# A minibinder for a GreA/GreB C-terminal domain protein

The target is a bacterial transcription elongation factor GreA/GreB C-terminal domain-containing protein.

Target sequence: MKKADLLKSVIDELTKSLQVLEKAARASHAEATHESSKAENKYDTRGLEAAYLAGGQARQVKEIMESIKIYEAMAPRNFGAEEPIDLAALVELEADGSRNIYFIGPRSGGLEVNYARKEIIVITPQSPLGSNLIGKKKGQRWKTQVGGNTINYHIVSVV

Starting binder sequence: MSEEQKKLLKEFIRKLLIAENPEELQKAFDAIAKKSPNEEFYEILYKEFQKYLEEWKVIIKKR

Here is the predicted structure of the unmutated complex.
Amino acid sequence: MKKADLLKSVIDELTKSLQVLEKAARASHAEATHESSKAENKYDTRGLEAAYLAGGQARQVKEIMESIKIYEAMAPRNFGAEEPIDLAALVELEADGSRNIYFIGPRSGGLEVNYARKEIIVITPQSPLGSNLIGKKKGQRWKTQVGGNTINYHIVSVV
Amino acid sequence: MSEEQKKLLKEFIRKLLIAENPEELQKAFDAIAKKSPNEEFYEILYKEFQKYLEEWKVIIKKR
């Protein structure tokens, strides 16, 4: 139940981002193709979709649309104390005295979502932090080097 | 370094570790660099960024 609400919040944030990009793409395309905009009014859906895809913003729109579909199909999953971290895990991670809450998702790394009055950051297994978390368990501690800095990690919770 | 600057550097490092590609790495640097209170901190941030880019290339190559 809680994970289903979190996934809904992720989808809602992605939908907001898509709406913003859609508006920007419409404005950019209308400006670039002044003469053709009226000719496409009868077929707005196709013409508008083509305008999105023709602009530099089209790749971003496509990526967000794919992310939404993936999250809509994703089943919520709970993790026990001995289960290794994998996709769908909600991880509370301490790094040198600061705590952050990460959701391990298949897409949209960096997305910030508010859920249960907490900020949750989506990360993917393709990121250094995400790949480093996969397979680890609650209570594990380790060190990593980032530039000239040593970071001490502690997995506080996995659910 | 001030406590505020230490927090900014920690935030920067976190953003680097979440990034999946060079475009996201650059966005992370830009986001923190514009909060830089002075040129000295900016230089620290830039040096850390350059070190991480070299480490990142080595990590990706091994895959």

All structures and binding outcomes here are computed rather than measured.

## The binder's first helix, third helix and C-terminus

With L to S at position 17 and R to Q at position 63, the binder is predicted to hold the target more tightly. S17 keeps the backbone hydrogen bond to target L129 but gives up leucine's contact with target V146, while Q63 brushes target P125 and Q126, where arginine had no lasting partner. The binder shifts, trading some contacts for new ones: its L9 meets target V146, its I44 meets target G147, and its K10 swaps a hydrogen bond to the backbone of target D96 for a salt bridge. Neither mutation can be credited alone, and both enter the parent sequence, the best design so far.

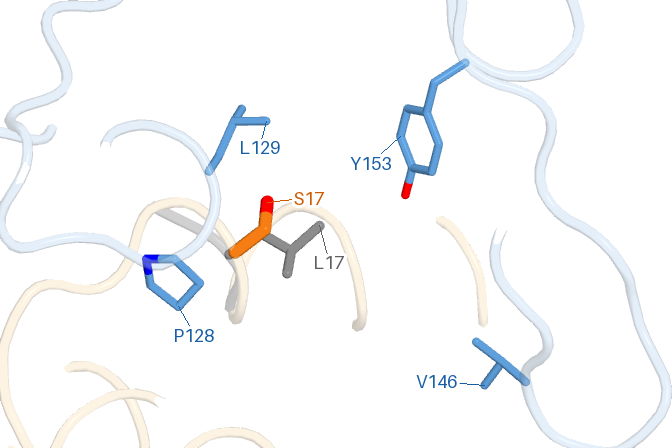
L to S at position 17, with the old side chain gray, the new one orange, and target P128, L129, V146 and Y153 blue. These views use one predicted model apiece and draw its polar contacts as dashes; some don't hold up in repeat predictions, and the text doesn't count them.

Consider I to R at position 44 with Q to N at position 63, a pair that worsens predicted binding. R44 loses isoleucine's contact with target G147, and the shorter N63 no longer reaches target P125 and Q126. The binder moves, giving up its L9 contact and K10 salt bridge, and new packing along its first helix apparently does not compensate. The parent sequence stays.

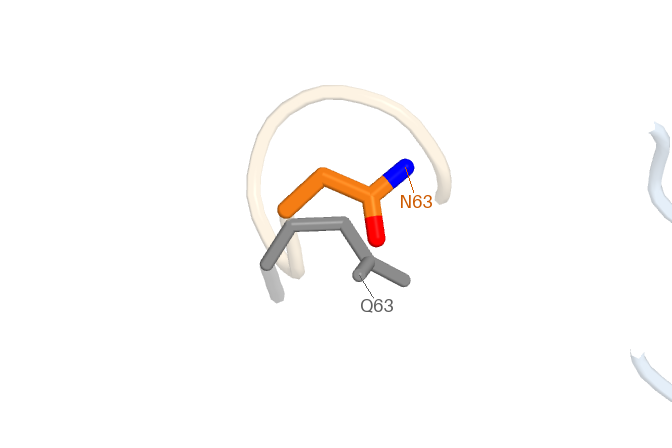
Q to N at position 63, with the old binder overlaid on the new pose and no target residue near enough to draw.

The predicted effect of S to P at position 17 with E to A at position 48, judged against the parent sequence, is a large reduction in binding. P17 keeps the backbone bond and adds packing against target L129 and V146, but A48 loses glutamate's contact with V146, and the binder's L9 contact and K10 salt bridge disappear. Proline may strain the helix end, or alanine may be too small; this rejected candidate cannot separate the two.

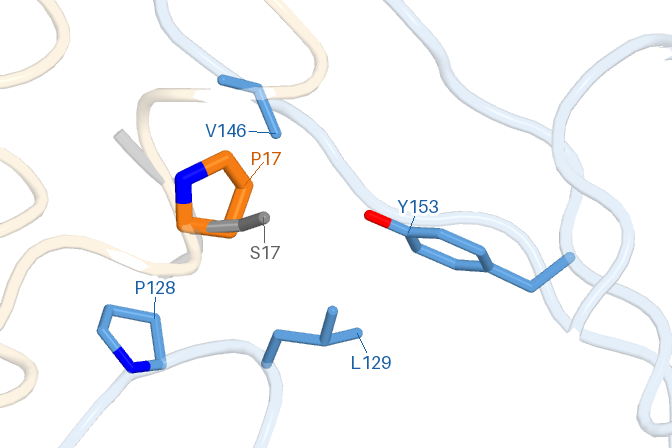
S to P at position 17, beside target P128, L129, V146 and Y153.

## Where the first helix meets the loop

The likely effect of A to S at position 19 is that binding, as modelled, gets much weaker. Binder A19 lies in a loop, just grazing target Q126, S127 and P128. The serine candidate cannot be placed reliably on the target, so there are no new contacts to explain the result, and alanine stays.

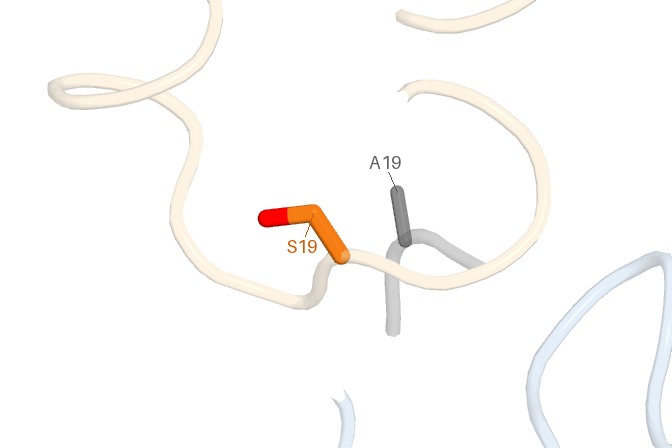
A to S at position 19, with no target residue near enough to draw.

Bearing S to D at position 17 and I to L at position 18, the binder is expected to bind less strongly. D17 keeps the backbone bond and also rests against target L129, while residue 18 moves from target I123 to Y102. A charge beside a leucine may be costly, as may the lost hydrophobic contact with I123. Neither mutation is kept.

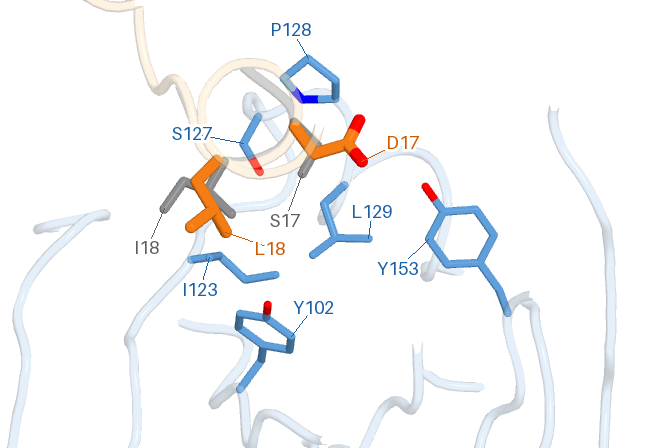
S to D at position 17 and I to L at position 18, among target residues including Y102, I123 and L129.

With R to H at position 14, the binder appears in the prediction to bind more tightly. Arginine only skims target N100, Y102 and I121, whereas histidine forms a hydrogen bond with Y102. Its compact ring plausibly presents a polar atom to the tyrosine more steadily than a long, flexible chain can. Binder E20 also gains a bond to the backbone of target T124. H14 joins the parent sequence.

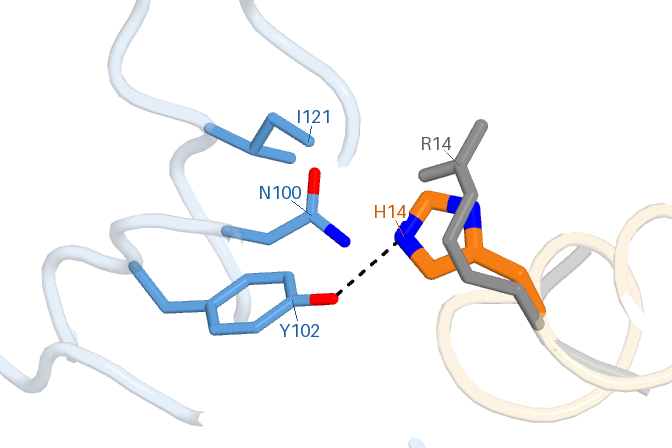
R to H at position 14, facing target N100, Y102 and I121.

## The third helix and target Q145 to G147

Consider E to Y at position 48 with Y to V at position 52, which together worsen computed binding. Residue 48 goes from lying against target V146 to grazing G147, and residue 52 leaves target P128 for V146. The binder repositions, losing its L9 contact and K10 salt bridge, so moving the aromatic bulk one turn along the helix may seat it less well. The pair is dropped.

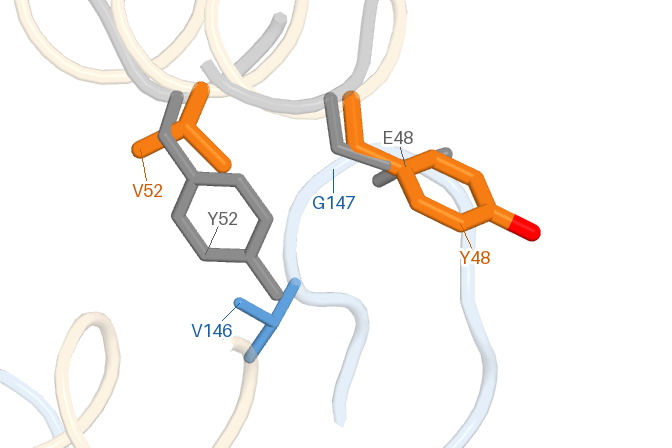
Y to V at position 52 and E to Y at position 48 near target V146 and G147, with the old binder overlaid on the new pose.

The effect of K to Y at position 51, judged against the parent sequence, is a large reduction in predicted binding. Lysine makes only a glancing contact with target Q145, and tyrosine finds no stable partner. The cost may be indirect: binder I13 leaves target I151, binder I44 leaves target G147, and binder E20 loses its bond to the backbone of target T124. K51 stays.

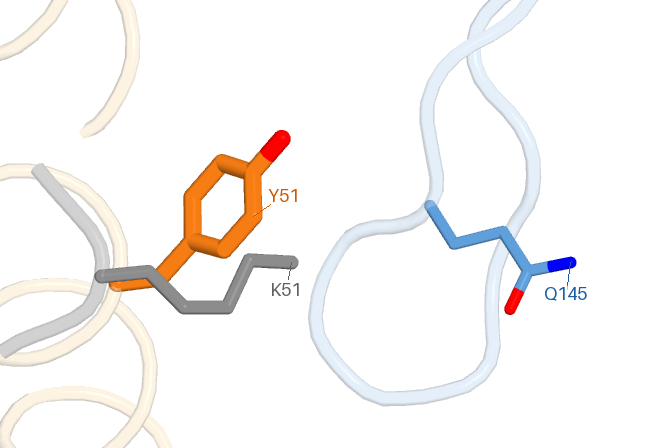
K to Y at position 51, near target Q145.

## The loop facing target T124

The likely effect of L to V at position 9 with E to D at position 20 is that modelled binding gets much weaker. The shorter V9 no longer reaches target V146. D20 keeps a hydrogen bond to target T124 and settles against Q126 and S127, but lacks glutamate's contact with target G109 and its bond to the T124 backbone. The pose changes and the binder's K10 salt bridge breaks. This candidate alone cannot assign the loss to either mutation, and it is set aside.

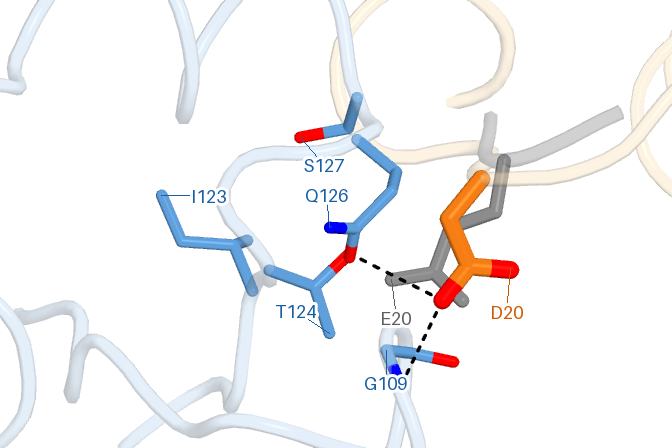
E to D at position 20, with target G109, I123, T124, Q126 and S127.

Bearing E to V at position 20 and I to A at position 59, the binder is predicted to bind far less strongly. Valine's side chain cannot make glutamate's hydrogen bonds to target T124, and alanine lacks the bulk that I59 lays across target Q126, P128 and S131. Either loss could matter, but no dependable model of the complex emerges. The parent sequence is retained.

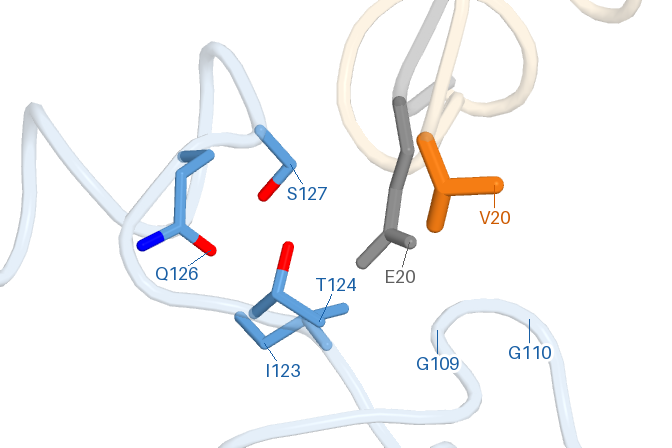
E to V at position 20, with target G109, G110, I123, T124, Q126 and S127.

With E to D at position 20 alone, the binder is predicted to bind more tightly. Aspartate again leaves target G109 and the T124 backbone, keeps a hydrogen bond to T124, and tucks against target Q126 and S127. Binder I60 also reaches Q126, although binder I13 and I44 lose target I151 and G147 respectively. The shorter acid seems to suit this polar loop, which implicates V9 in the earlier pairing. D20 enters the parent sequence.

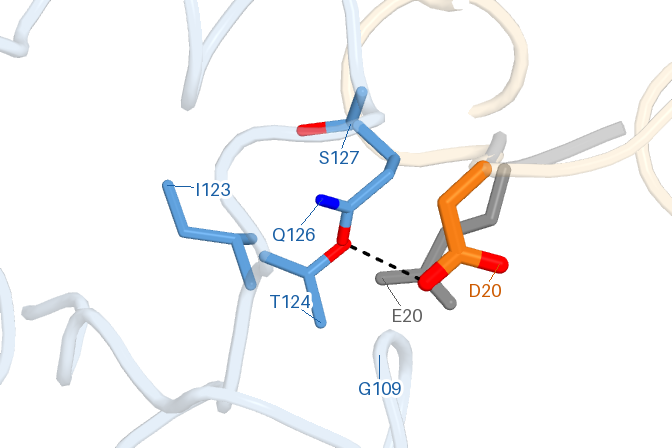
E to D at position 20, beside target G109, I123, T124, Q126 and S127.

## The margins of the interface

Consider K to A at position 47, which leaves predicted binding about where it was. Neither side chain holds a target contact, which probably explains the tolerance. Binder E48 gains a hydrogen bond to the backbone of target G147 with no evident benefit, and the mutation is not adopted.

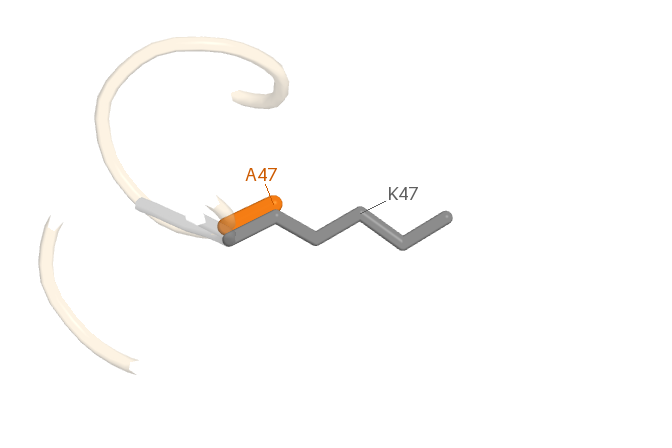
K to A at position 47, with no target residue near enough to draw.

The computed effect of I to V at position 32, judged against the parent sequence, is roughly neutral. This second-helix position has no lasting target contact in either form, and the binder seems to tolerate the slightly smaller side chain. I32 stays.

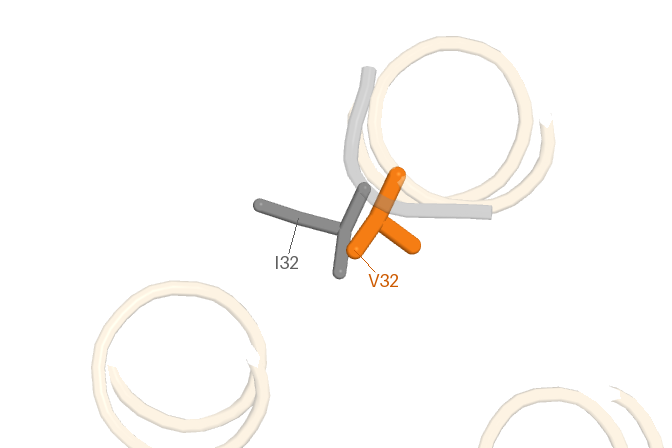
I to V at position 32, with no target residue within drawing range.

The expected effect of K to A at position 47 with W to Q at position 56 is that binding gets much weaker. A47 again has no partner and is neutral alone, which points to Q56. Residue 56 merely exchanges a light touch on target Q126 for one on P128. Yet the binder shifts, its L9 and E48 leaving target V146 and its E55 leaving target P128, so tryptophan may help hold the helices in position. The candidate is discarded.

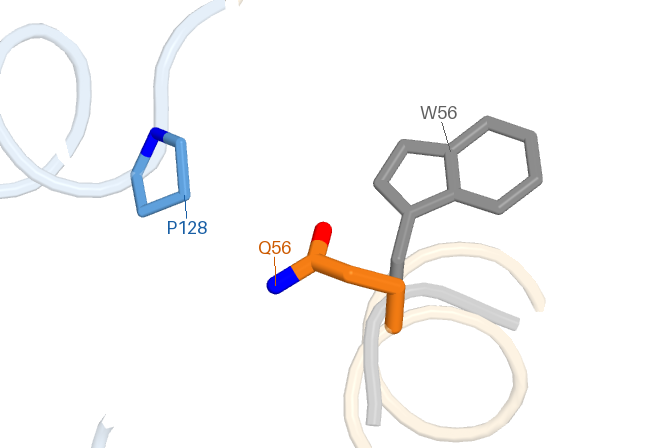
W to Q at position 56 near target P128, with the old binder overlaid on the new pose.

## Around target P128

Bearing A to S at position 19 and E to M at position 55, the binder is predicted to bind far less strongly. M55 rests on target P128 as glutamate does, but residue 19 leaves target Q126, S127 and P128 to skim G109. Binder D20 loses its bond to target T124 and its packing against Q126, suggesting a disturbed loop, and binder L9 leaves target V146. Neither mutation goes forward.

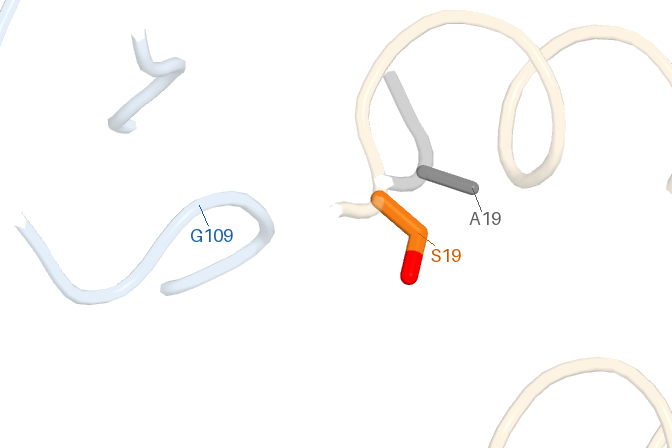
A to S at position 19, near target G109.

With A to S at position 19 alone, now beside D20, the binder appears in the model to bind less tightly. Serine makes the same faint contacts as alanine, and binder L9 loses target V146 despite gains elsewhere. The local contacts do not explain the loss, though a hydroxyl may be awkward in this loop. The steeper fall in the previous candidate suggests that M55 adds a cost there. The parent sequence stands.

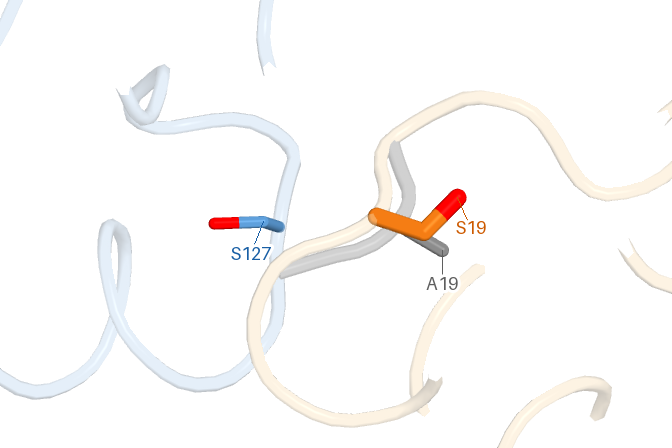
A to S at position 19, near target S127.

## The whole interface

The best design carries R to H at position 14, L to S at position 17, E to D at position 20 and R to Q at position 63. Its predicted binding is far better than that of the starting binder, and its interface is modelled with confidence.

Final binder sequence: MSEEQKKLLKEFIHKLSIADNPEELQKAFDAIAKKSPNEEFYEILYKEFQKYLEEWKVIIKKQ

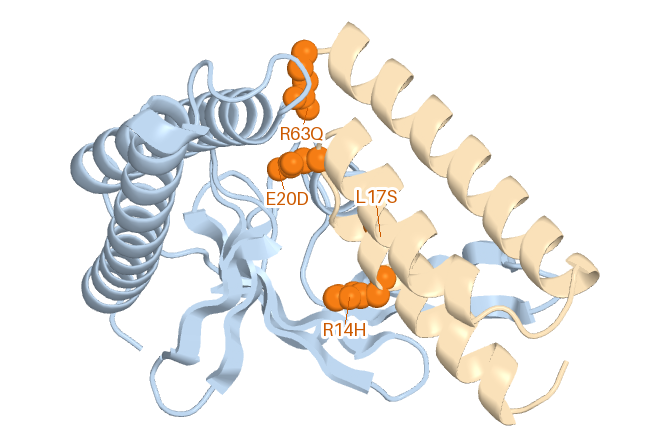
The final complex, with the target pale blue, the binder pale orange, and side chains that differ from the start as orange spheres.

On the binder's first helix, the predictions favor hydrophobic L9 and I13 against target V146, and I18 against target I123. Polar contacts accompany them: binder K10 pairs with target D96, binder H14 bonds to target Y102, and the small binder S17 meets target L129 backbone to backbone. In the following loop, they favor alanine at position 19 and a short acid at position 20, bonded to target T124.

On the third helix, the favored design lays E48 against target V146, gathers Y52, E55 and I59 around target P128, and sets I60 against target Q126. These positions appear to want side chains large enough to pack. The binder's terminal Q63 adds hydrogen bonds to target Q126 and the P125 backbone.

The predictions tolerate binder V32 and A47, but argue against V9, S19, Y51 and Q56, so even lightly contacting positions deserve caution. The other unfavorable mutations, including proline or aspartate at position 17, appear only in pairs and remain individually uncertain. Loss of the contact between binder L9 and target V146 repeatedly accompanies weaker predicted binding, which makes it a contact worth preserving.